# Fitting a helical minibinder to a bacterial tetraphosphatase

The target is bacterial bis(5'-nucleosyl)-tetraphosphatase (symmetrical): MDWEKLTEQIREYTKKSVKKSRYEHSKRVAEMCAKICRLCGLDDRAGYLAGIGHDMCKDLPYDEMIRIAKRDGNPISQMELENPSLLHGRAAAVVMKEKFGIKDNDILEAVANHTSGIEKMCDLTKALFLADKIEPGRPQSTSEYREKLLAMPLSKMFYSVFEENYQYLLKKGYEIYPNTERMLEYYRKQAFGAEK

The starting design is a minibinder of 84 residues: GREDAMEEVREAIDAMAEVAEKIEELARSGPGPGGRDARREIRHALARIQDDIEFLRDSGEIPPDVIEELFRTLEAAQRAFRRL

Predicted structure:
Amino acid sequence: MDWEKLTEQIREYTKKSVKKSRYEHSKRVAEMCAKICRLCGLDDRAGYLAGIGHDMCKDLPYDEMIRIAKRDGNPISQMELENPSLLHGRAAAVVMKEKFGIKDNDILEAVANHTSGIEKMCDLTKALFLADKIEPGRPQSTSEYREKLLAMPLSKMFYSVFEENYQYLLKKGYEIYPNTERMLEYYRKQAFGAEK
Amino acid sequence: GREDAMEEVREAIDAMAEVAEKIEELARSGPGPGGRDARREIRHALARIQDDIEFLRDSGEIPPDVIEELFRTLEAAQRAFRRL
Repeated sequence: MDWEKLTEQIREYTKKSVKKSRYEHSKRVAEMCAKICRLCGLDDRAGYLAGIGHDMCKDLPYDEMIRIAKRDGNPISQMELENPSLLHGRAAAVVMKEKFGIKDNDILEAVANHTSGIEKMCDLTKALFLADKIEPGRPQSTSEYREKLLAMPLSKMFYSVFEENYQYLLKKGYEIYPNTERMLEYYRKQAFGAEK
Repeated sequence: GREDAMEEVREAIDAMAEVAEKIEELARSGPGPGGRDARREIRHALARIQDDIEFLRDSGEIPPDVIEELFRTLEAAQRAFRRL
């Protein structure tokens, strides 16, 4: 795989496809995801590529987002029909595979699931989820916050941010995927073992 | 930078004004098959506006009081839509 060429193709596609502020966010996510990958023994080139392209479909019309996401062969839930922006990751993974020939299953999984995660997800998906929530442009992401967080093992980093995000969504009354509480327990166990 | 973020604020304001007009039009038209398509389009527009305001808030480039006013305006539109 020619990482430099492919990354530049993804970067240029994202830049043309989304509003300027989202492109700037995507650059910060790419850098943060690459950093997390380096700290955790993952391929930082994969982290950067996934990060720079993760939101490439976010500004698409919702009907188009639905049509693209369907091509991954997975069903679209009622929650997703009511909130089609939830499909932007799945749509981006389809575009990465079909238009850019990306076959790396970890990249495709990470991009498809970066917003909410999934059970038994790969470490690249954890890194991308983290990067999206903690990139330096986020108001809550101070240097002190990131320094403390990034000193943890990946499983603890992920659980910490996932749990914080869950509490935020509950406080604001946002819709939450039905399996989220099961995921909280799964990743709590991964981070801390079978403790109460 | 800041100029680009403020342009996006203006775009959000314009989108909310447009969707408010569509809500009023649907209220006058009443229920029907064309009304279901209009409701879905309004729901999608409101959801898009919410996502855009949340993104602007999370960018850290917009003063919190401007973000609060954007959310207040969106909540008024959402309440109007729910009354349909």

The site includes a basic stretch of the target from Lys19 to His25, a patch around Asp59 and Tyr62, and an edge bearing Tyr168 and Tyr174. The binder lays helix 2 across all three, while helix 1 meets the basic stretch. All structures and outcomes here are computational predictions, not laboratory measurements. Each step mutates the best design so far, called the reference, and is compared with it.

## The middle of helix 2

Step 1. Binder Asp51, on helix 2, hydrogen-bonds to target Ser85. What does p.Asp51Gln do?

Result: The variant scores far below the reference, and no reliable bound structure emerges. Glutamine can still form hydrogen bonds, so the loss suggests that aspartate's charge, its short reach, or both matter here.

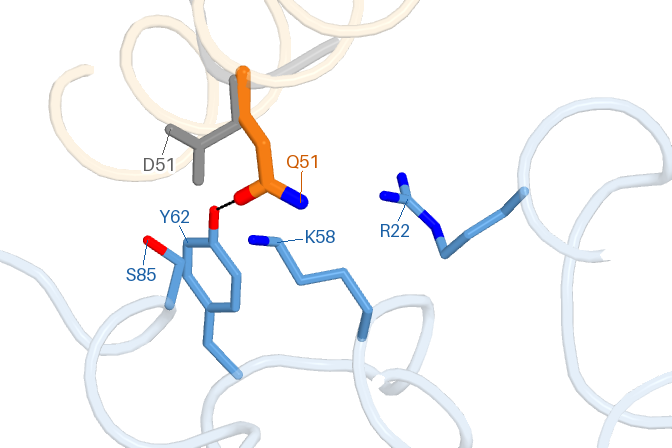
The mutation p.Asp51Gln, with the old side chain in gray, the new one in orange, and target Arg22, Lys58, Tyr62 and Ser85 in blue. In every panel, a dashed line is a polar contact in that particular model; the text follows the consensus of the predictions, so the two can differ.

Step 2. On binder helix 1, Glu8 makes a salt bridge with target Lys19 and hydrogen-bonds to Ser21. On helix 2, Asp51 bonds to target Ser85, and Phe55 rests against target Lys19, Ser21, Arg22 and His25. How do p.Glu8Lys, p.Asp51Glu and p.Phe55Tyr fare together?

Result: They score far below the reference, leaving the binder's placement uncertain. A lysine facing target Lys19 could be repelled, but the longer acid or the added hydroxyl could also be responsible.

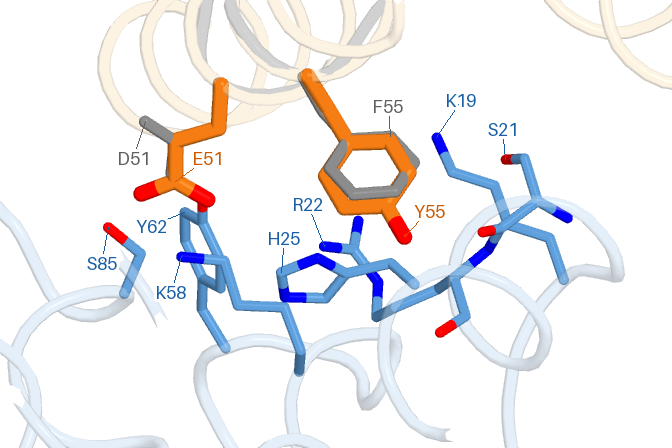
The mutations p.Phe55Tyr and p.Asp51Glu, laid onto the earlier pose near target Lys19, Arg22, His25, Tyr62 and Ser85.

Step 3. What if p.Asp51Pro replaces the binder's hydrogen-bond partner for target Ser85?

Result: This scores far below the reference, with no dependable complex predicted. Proline cannot make that side-chain bond and tends to distort helices, and either effect could contribute. The starting design remains the reference.

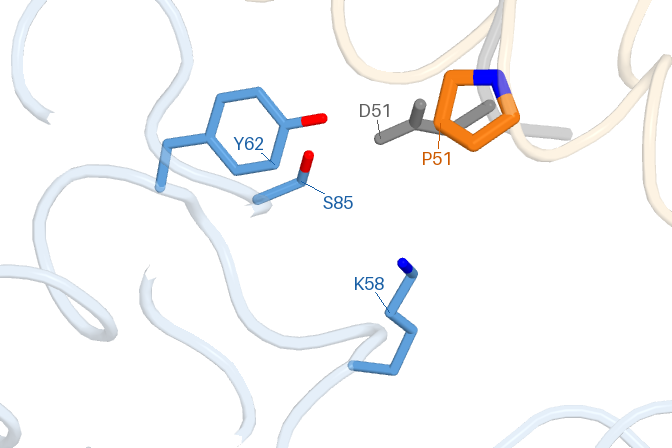
The mutation p.Asp51Pro, laid onto the earlier pose beside target Lys58, Tyr62 and Ser85.

## The target's Arg138 loop and basic stretch

Step 4. On binder helix 2, Gln50 only grazes target Tyr174, and Ser59 hardly reaches target Gly137. What follows from p.Gln50Arg with p.Ser59Met?

Result: The pair scores far above the reference, and both mutations are carried forward. Binder Met59 packs against target Arg138, whose long hydrocarbon stem could suit a flexible, nonpolar partner. Binder Arg50 finds no lasting contact, and Arg57 now lies near the similarly charged target Lys172. The new packing is a plausible explanation, although neither mutation is tested alone.

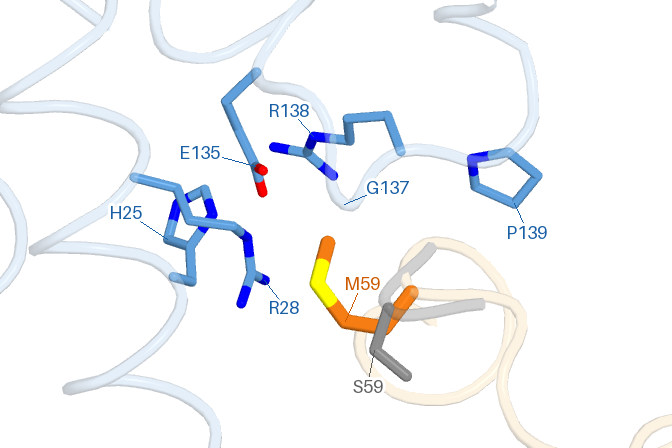
The mutation p.Ser59Met near target His25, Gly137, Arg138 and Pro139.

Step 5. Binder Met59 now leans on target Arg138. How does an aromatic ring compare, in p.Met59Tyr?

Result: Tyrosine scores far below methionine. It hydrogen-bonds to target His25 and Glu135 and packs against His25 and Gly137, but leaves Arg138. The salt bridge from binder Arg40 to target Asp63 also disappears. The rigid ring may seat the helix less well, at a cost that the new hydrogen bonds do not repay.

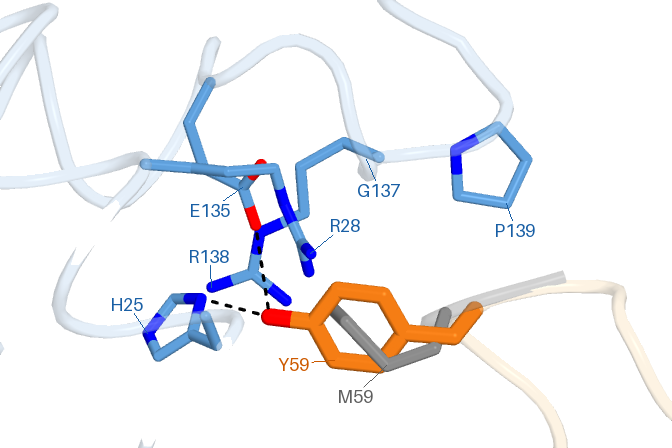
The mutation p.Met59Tyr among target His25, Glu135, Gly137 and Arg138.

Step 6. Binder Glu8 touches target Lys19 and bonds to Ser21, while binder Phe55 covers the basic stretch. What is the effect of p.Glu8Leu with p.Phe55Lys?

Result: The design scores far below the reference and cannot be placed with confidence. Leucine lacks glutamate's hydrogen-bonding group, and lysine brings positive charge toward target Lys19 and Arg22. Either could be costly.

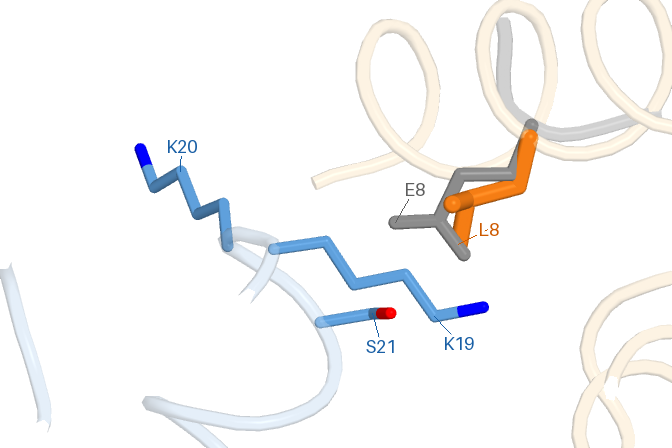
The mutation p.Glu8Leu, laid onto the earlier pose by target Lys19, Lys20 and Ser21.

Step 7. Binder Arg57, on helix 2, hydrogen-bonds to target Tyr168 and sits near Lys172. Binder Glu8 still meets target Lys19 and Ser21. Where does p.Glu8Tyr with p.Arg57Met land?

Result: It scores far below the reference. Binder Tyr8 lies against target Lys19 and Ser21 and bonds to the Lys20 backbone, while binder Met57 only brushes target Pro139, Tyr168 and Tyr174. Losing the acid and the earlier hydrogen bonds may outweigh any relief from charge repulsion.

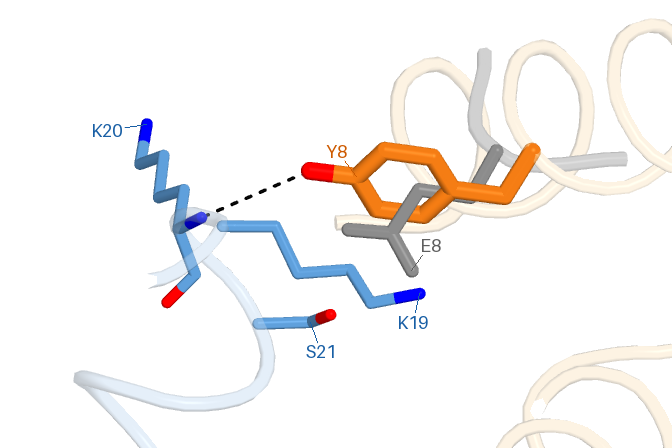
The mutation p.Glu8Tyr beside target Lys19, Lys20 and Ser21.

Step 8. Binder Asp52, on helix 2, forms a salt bridge with target Lys19 but lies near the target's acidic Asp59. Binder Phe55 sits against the basic stretch. What happens with p.Asp52Phe and p.Phe55Tyr?

Result: No trustworthy pose is found for this variant, which scores far below the reference. The missing salt bridge may matter, but Tyr55 also appears in step 2 and could share the blame. The step 4 design remains the reference.

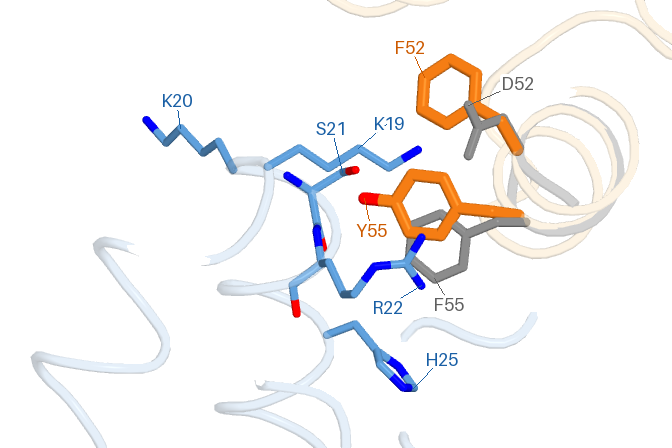
The mutations p.Phe55Tyr and p.Asp52Phe, laid onto the earlier pose near target Lys19, Ser21, Arg22 and His25.

## The target's Tyr174 edge

Step 9. Binder Glu54, on helix 2, packs against target Tyr174 and hydrogen-bonds to it. What does the charge reversal p.Glu54Arg do?

Result: It scores above the reference and is kept. Binder Arg54 retains the packing and adds a salt bridge to target Glu175. Binder Arg50 now pairs with that glutamate too and bonds to target Asn83. In exchange, binder Phe55 loses touch with target Arg22 and His25, and binder Arg57 loses its bond to target Tyr168. A better charge match around Glu175 probably outweighs those losses.

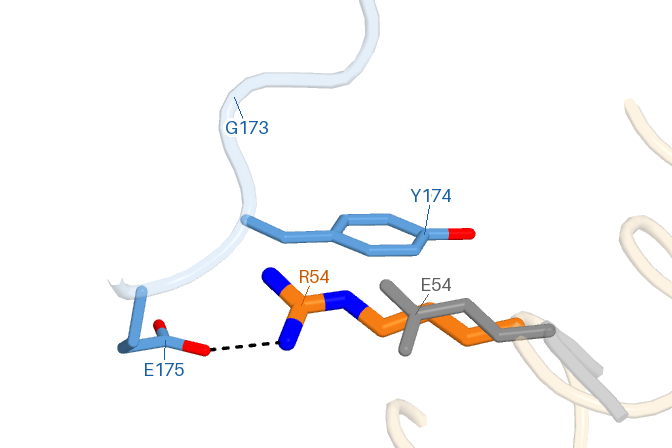
The mutation p.Glu54Arg next to target Gly173, Tyr174 and Glu175.

Step 10. Binder Arg50 and Arg54 share target Glu175 and also contact target Asn83 and Tyr174, respectively. How does p.Arg50Asn with p.Arg54Leu compare?

Result: The pair scores far below the reference. Binder Asn50 has no stable partner, and Leu54 scarcely meets target Tyr174. The Phe55 and Arg57 contacts that the binder gave up in step 9 return without rescuing it, which supports the value of long, positive side chains at this edge.

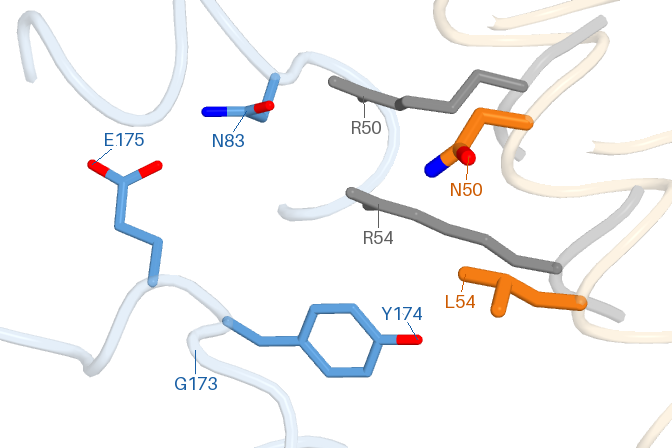
The mutations p.Arg54Leu and p.Arg50Asn near target Asn83, Tyr174 and Glu175.

## Along helix 2 and in the binder's loop

Step 11. On helix 2, binder Arg48 bonds to the backbone of target Lys58 and Leu60, forms a salt bridge with Asp59, and packs against Asp59 and Tyr62. Binder Asp58 touches and hydrogen-bonds to target Tyr168 and Tyr174. What comes of p.Arg48Ala with p.Asp58Glu?

Result: This variant scores far below the reference. Binder Ala48 keeps only the contact with target Tyr62, while binder Glu58 turns to a salt bridge with target Arg138. Binder Arg40 and Arg50 lose their salt bridges, though Asp52 gains one with target Arg22. Stripping away the Arg48 network is a likely cause, but this step does not isolate it.

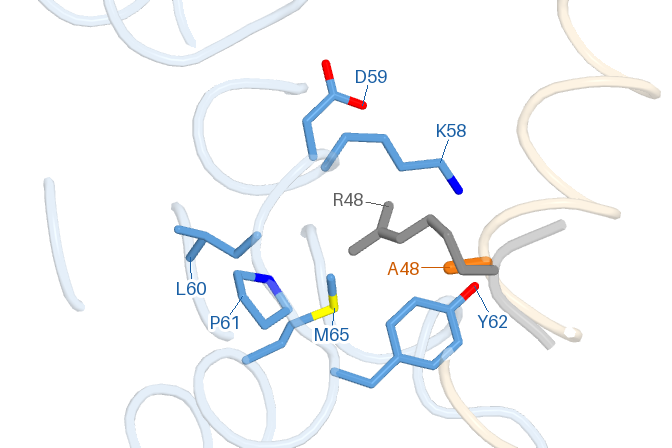
The mutation p.Arg48Ala facing target Lys58, Asp59, Leu60 and Tyr62.

Step 12. Binder Met59 rests on target Gly137 and Arg138. How does an acid do there, in p.Met59Glu?

Result: Glutamate scores below the reference. It makes no salt bridge with target Arg138 and only skims Ser21, Gly137 and Pro139. This spot appears to reward nonpolar packing more than a nearby opposite charge.

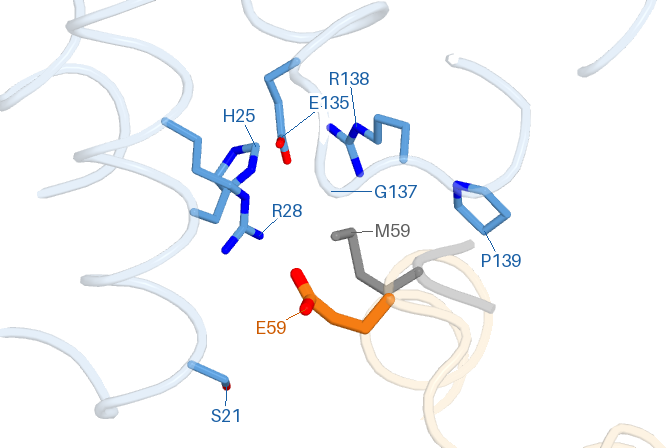
The mutation p.Met59Glu near target Ser21, Gly137, Arg138 and Pro139.

Step 13. Binder Pro31 lies in a loop and has no persistent contact with the target. What does p.Pro31Ser do?

Result: The variant scores about level with the reference and is not kept. Serine is just as uninvolved, which probably explains the tie despite minor contact shifts at binder Arg57 and Asp58.

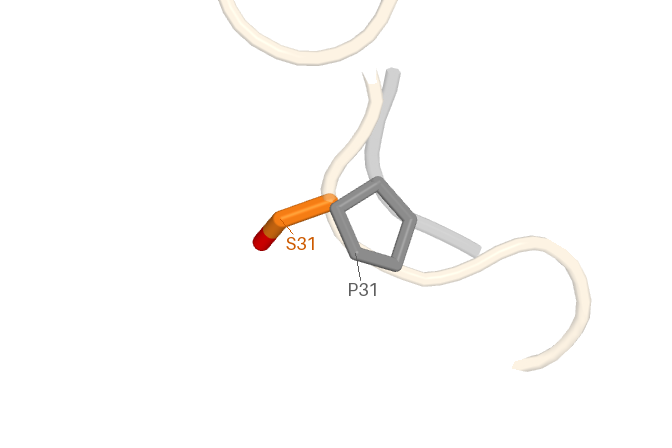
The mutation p.Pro31Ser, with no target residue close enough to be drawn.

Step 14. Binder Arg48 engages target Lys58 through Leu60, along with Tyr62. What happens with p.Arg48His alone?

Result: Histidine scores far below arginine. It holds no steady contact, the binder shifts, and packing against target Asp63 and Tyr174 is lost elsewhere. Shorter and mostly neutral, histidine apparently cannot replace an arginine that helps position the whole helix.

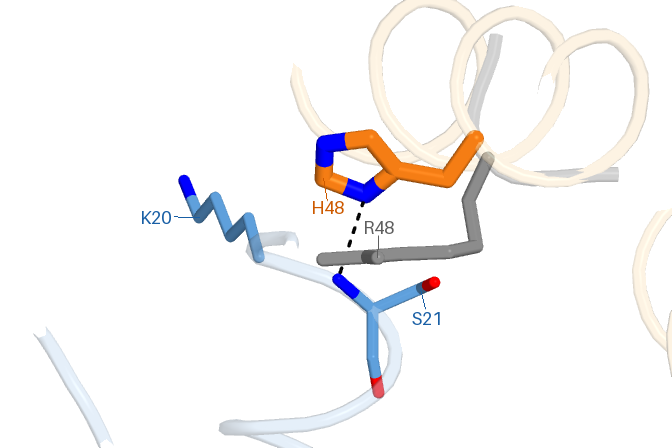
The mutation p.Arg48His, with the old binder laid onto the new pose and target Lys20 and Ser21 drawn.

## Contacts from both helices

Step 15. Binder Asp4, on helix 1, lies against target Lys20, while binder Arg48 holds the target loop around Asp59. How do p.Asp4Gln and p.Arg48Phe fare?

Result: Together they score far below the reference, and the bound arrangement is unresolved. Phenylalanine offers neither arginine's charge nor its hydrogen bonds, which fits step 14. The share due to Gln4 is unknown.

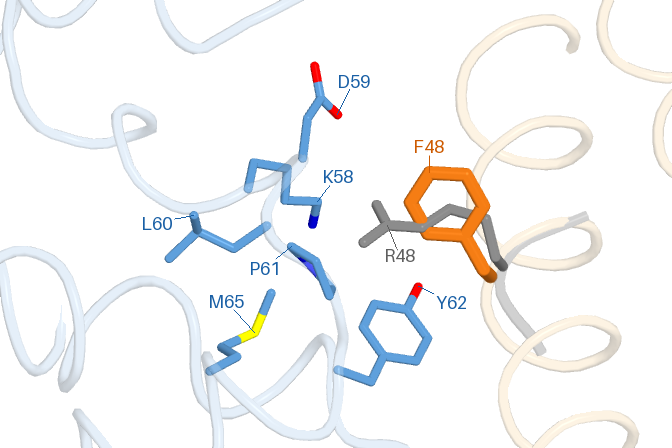
The mutation p.Arg48Phe, laid onto the earlier pose by target Lys58, Asp59, Leu60 and Tyr62.

Step 16. Binder Glu8 contacts target Lys19 and Ser21, binder Arg54 meets target Tyr174 and Glu175, and binder Arg57 touches and bonds to that same tyrosine. What follows from p.Glu8Thr, p.Arg54Glu and p.Arg57Met?

Result: The combination scores far below the reference. Binder Thr8 preserves the earlier contacts and Glu54 still packs against target Tyr174, but Met57 makes only glancing contact. Binder positions 50 and 54 both lose their salt bridges to target Glu175. Undoing the charge match of step 9 probably contributes, though the mutations cannot be separated.

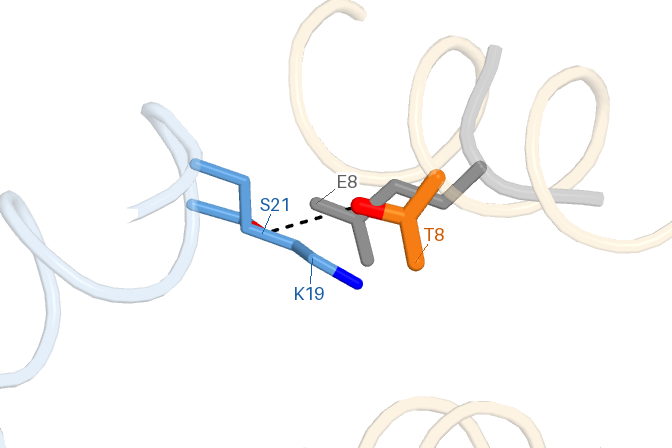
The mutation p.Glu8Thr beside target Lys19 and Ser21.

Step 17. Binder Glu8 meets target Lys19 and Ser21. On helix 2, Ala47 touches target Tyr62, and Asp58 bonds to target Tyr168 and Tyr174. What is the effect of p.Glu8Asp, p.Ala47Leu and p.Asp58Glu?

Result: The design scores above the reference, and all three mutations are kept. Binder Asp8 forms a salt bridge with target Lys19 while still bonding to Ser21. Binder Leu47 rests on target Tyr62, plausibly covering more of the ring. Binder Glu58 pairs with target Arg138 and packs against Tyr168. No single mutation can claim the gain, but Glu58 is evidently tolerated here, which points again to Ala48 as the likely problem in step 11.

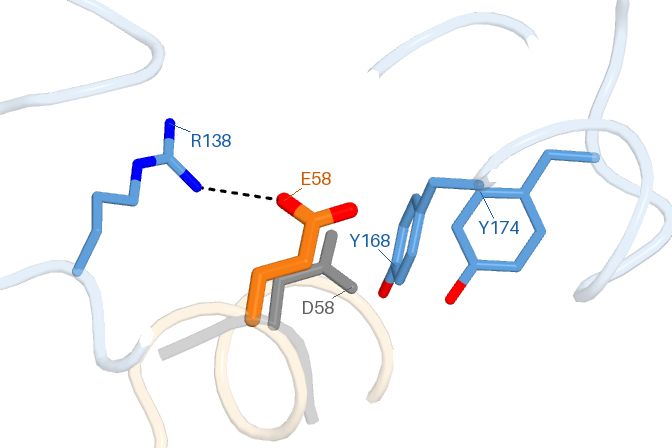
The mutation p.Asp58Glu among target Arg138, Tyr168 and Tyr174.

## The whole interface

The best design comes from step 17 and scores far above the start, with a confidently predicted interface. It carries p.Glu8Asp, p.Ala47Leu, p.Gln50Arg, p.Glu54Arg, p.Asp58Glu and p.Ser59Met.

Its sequence is: GREDAMEDVREAIDAMAEVAEKIEELARSGPGPGGRDARREIRHALLRIRDDIRFLREMGEIPPDVIEELFRTLEAAQRAFRRL

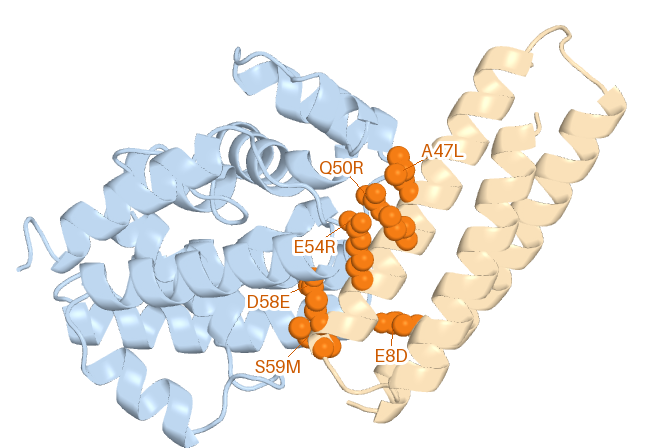
The final complex, with the target in pale blue, the binder in pale orange, and side chains that differ from the start as orange spheres.

The predictions favor an interface carried mainly by binder helix 2, and single mutations give the clearest guidance. They favor arginine at binder position 48 to grip the target's Asp59 loop, aspartate at 51 for target Tyr62 and Ser85, and a flexible, nonpolar methionine at 59 against target Arg138. They also favor arginine at 54, which joins binder Arg50 at target Glu175.

Combined mutations give weaker support to acids at binder positions 8 and 52 facing target Lys19, phenylalanine at 55 on the basic stretch, leucine at 47 on target Tyr62, and glutamate at 58 reaching target Arg138. Binder Arg57 also seems worth keeping for its hydrogen bond at the tyrosine edge.

For predicted binding, the changes to avoid are replacing binder Arg48 or Asp51, putting tyrosine or glutamate at 59, and removing the positive charge that faces target Glu175.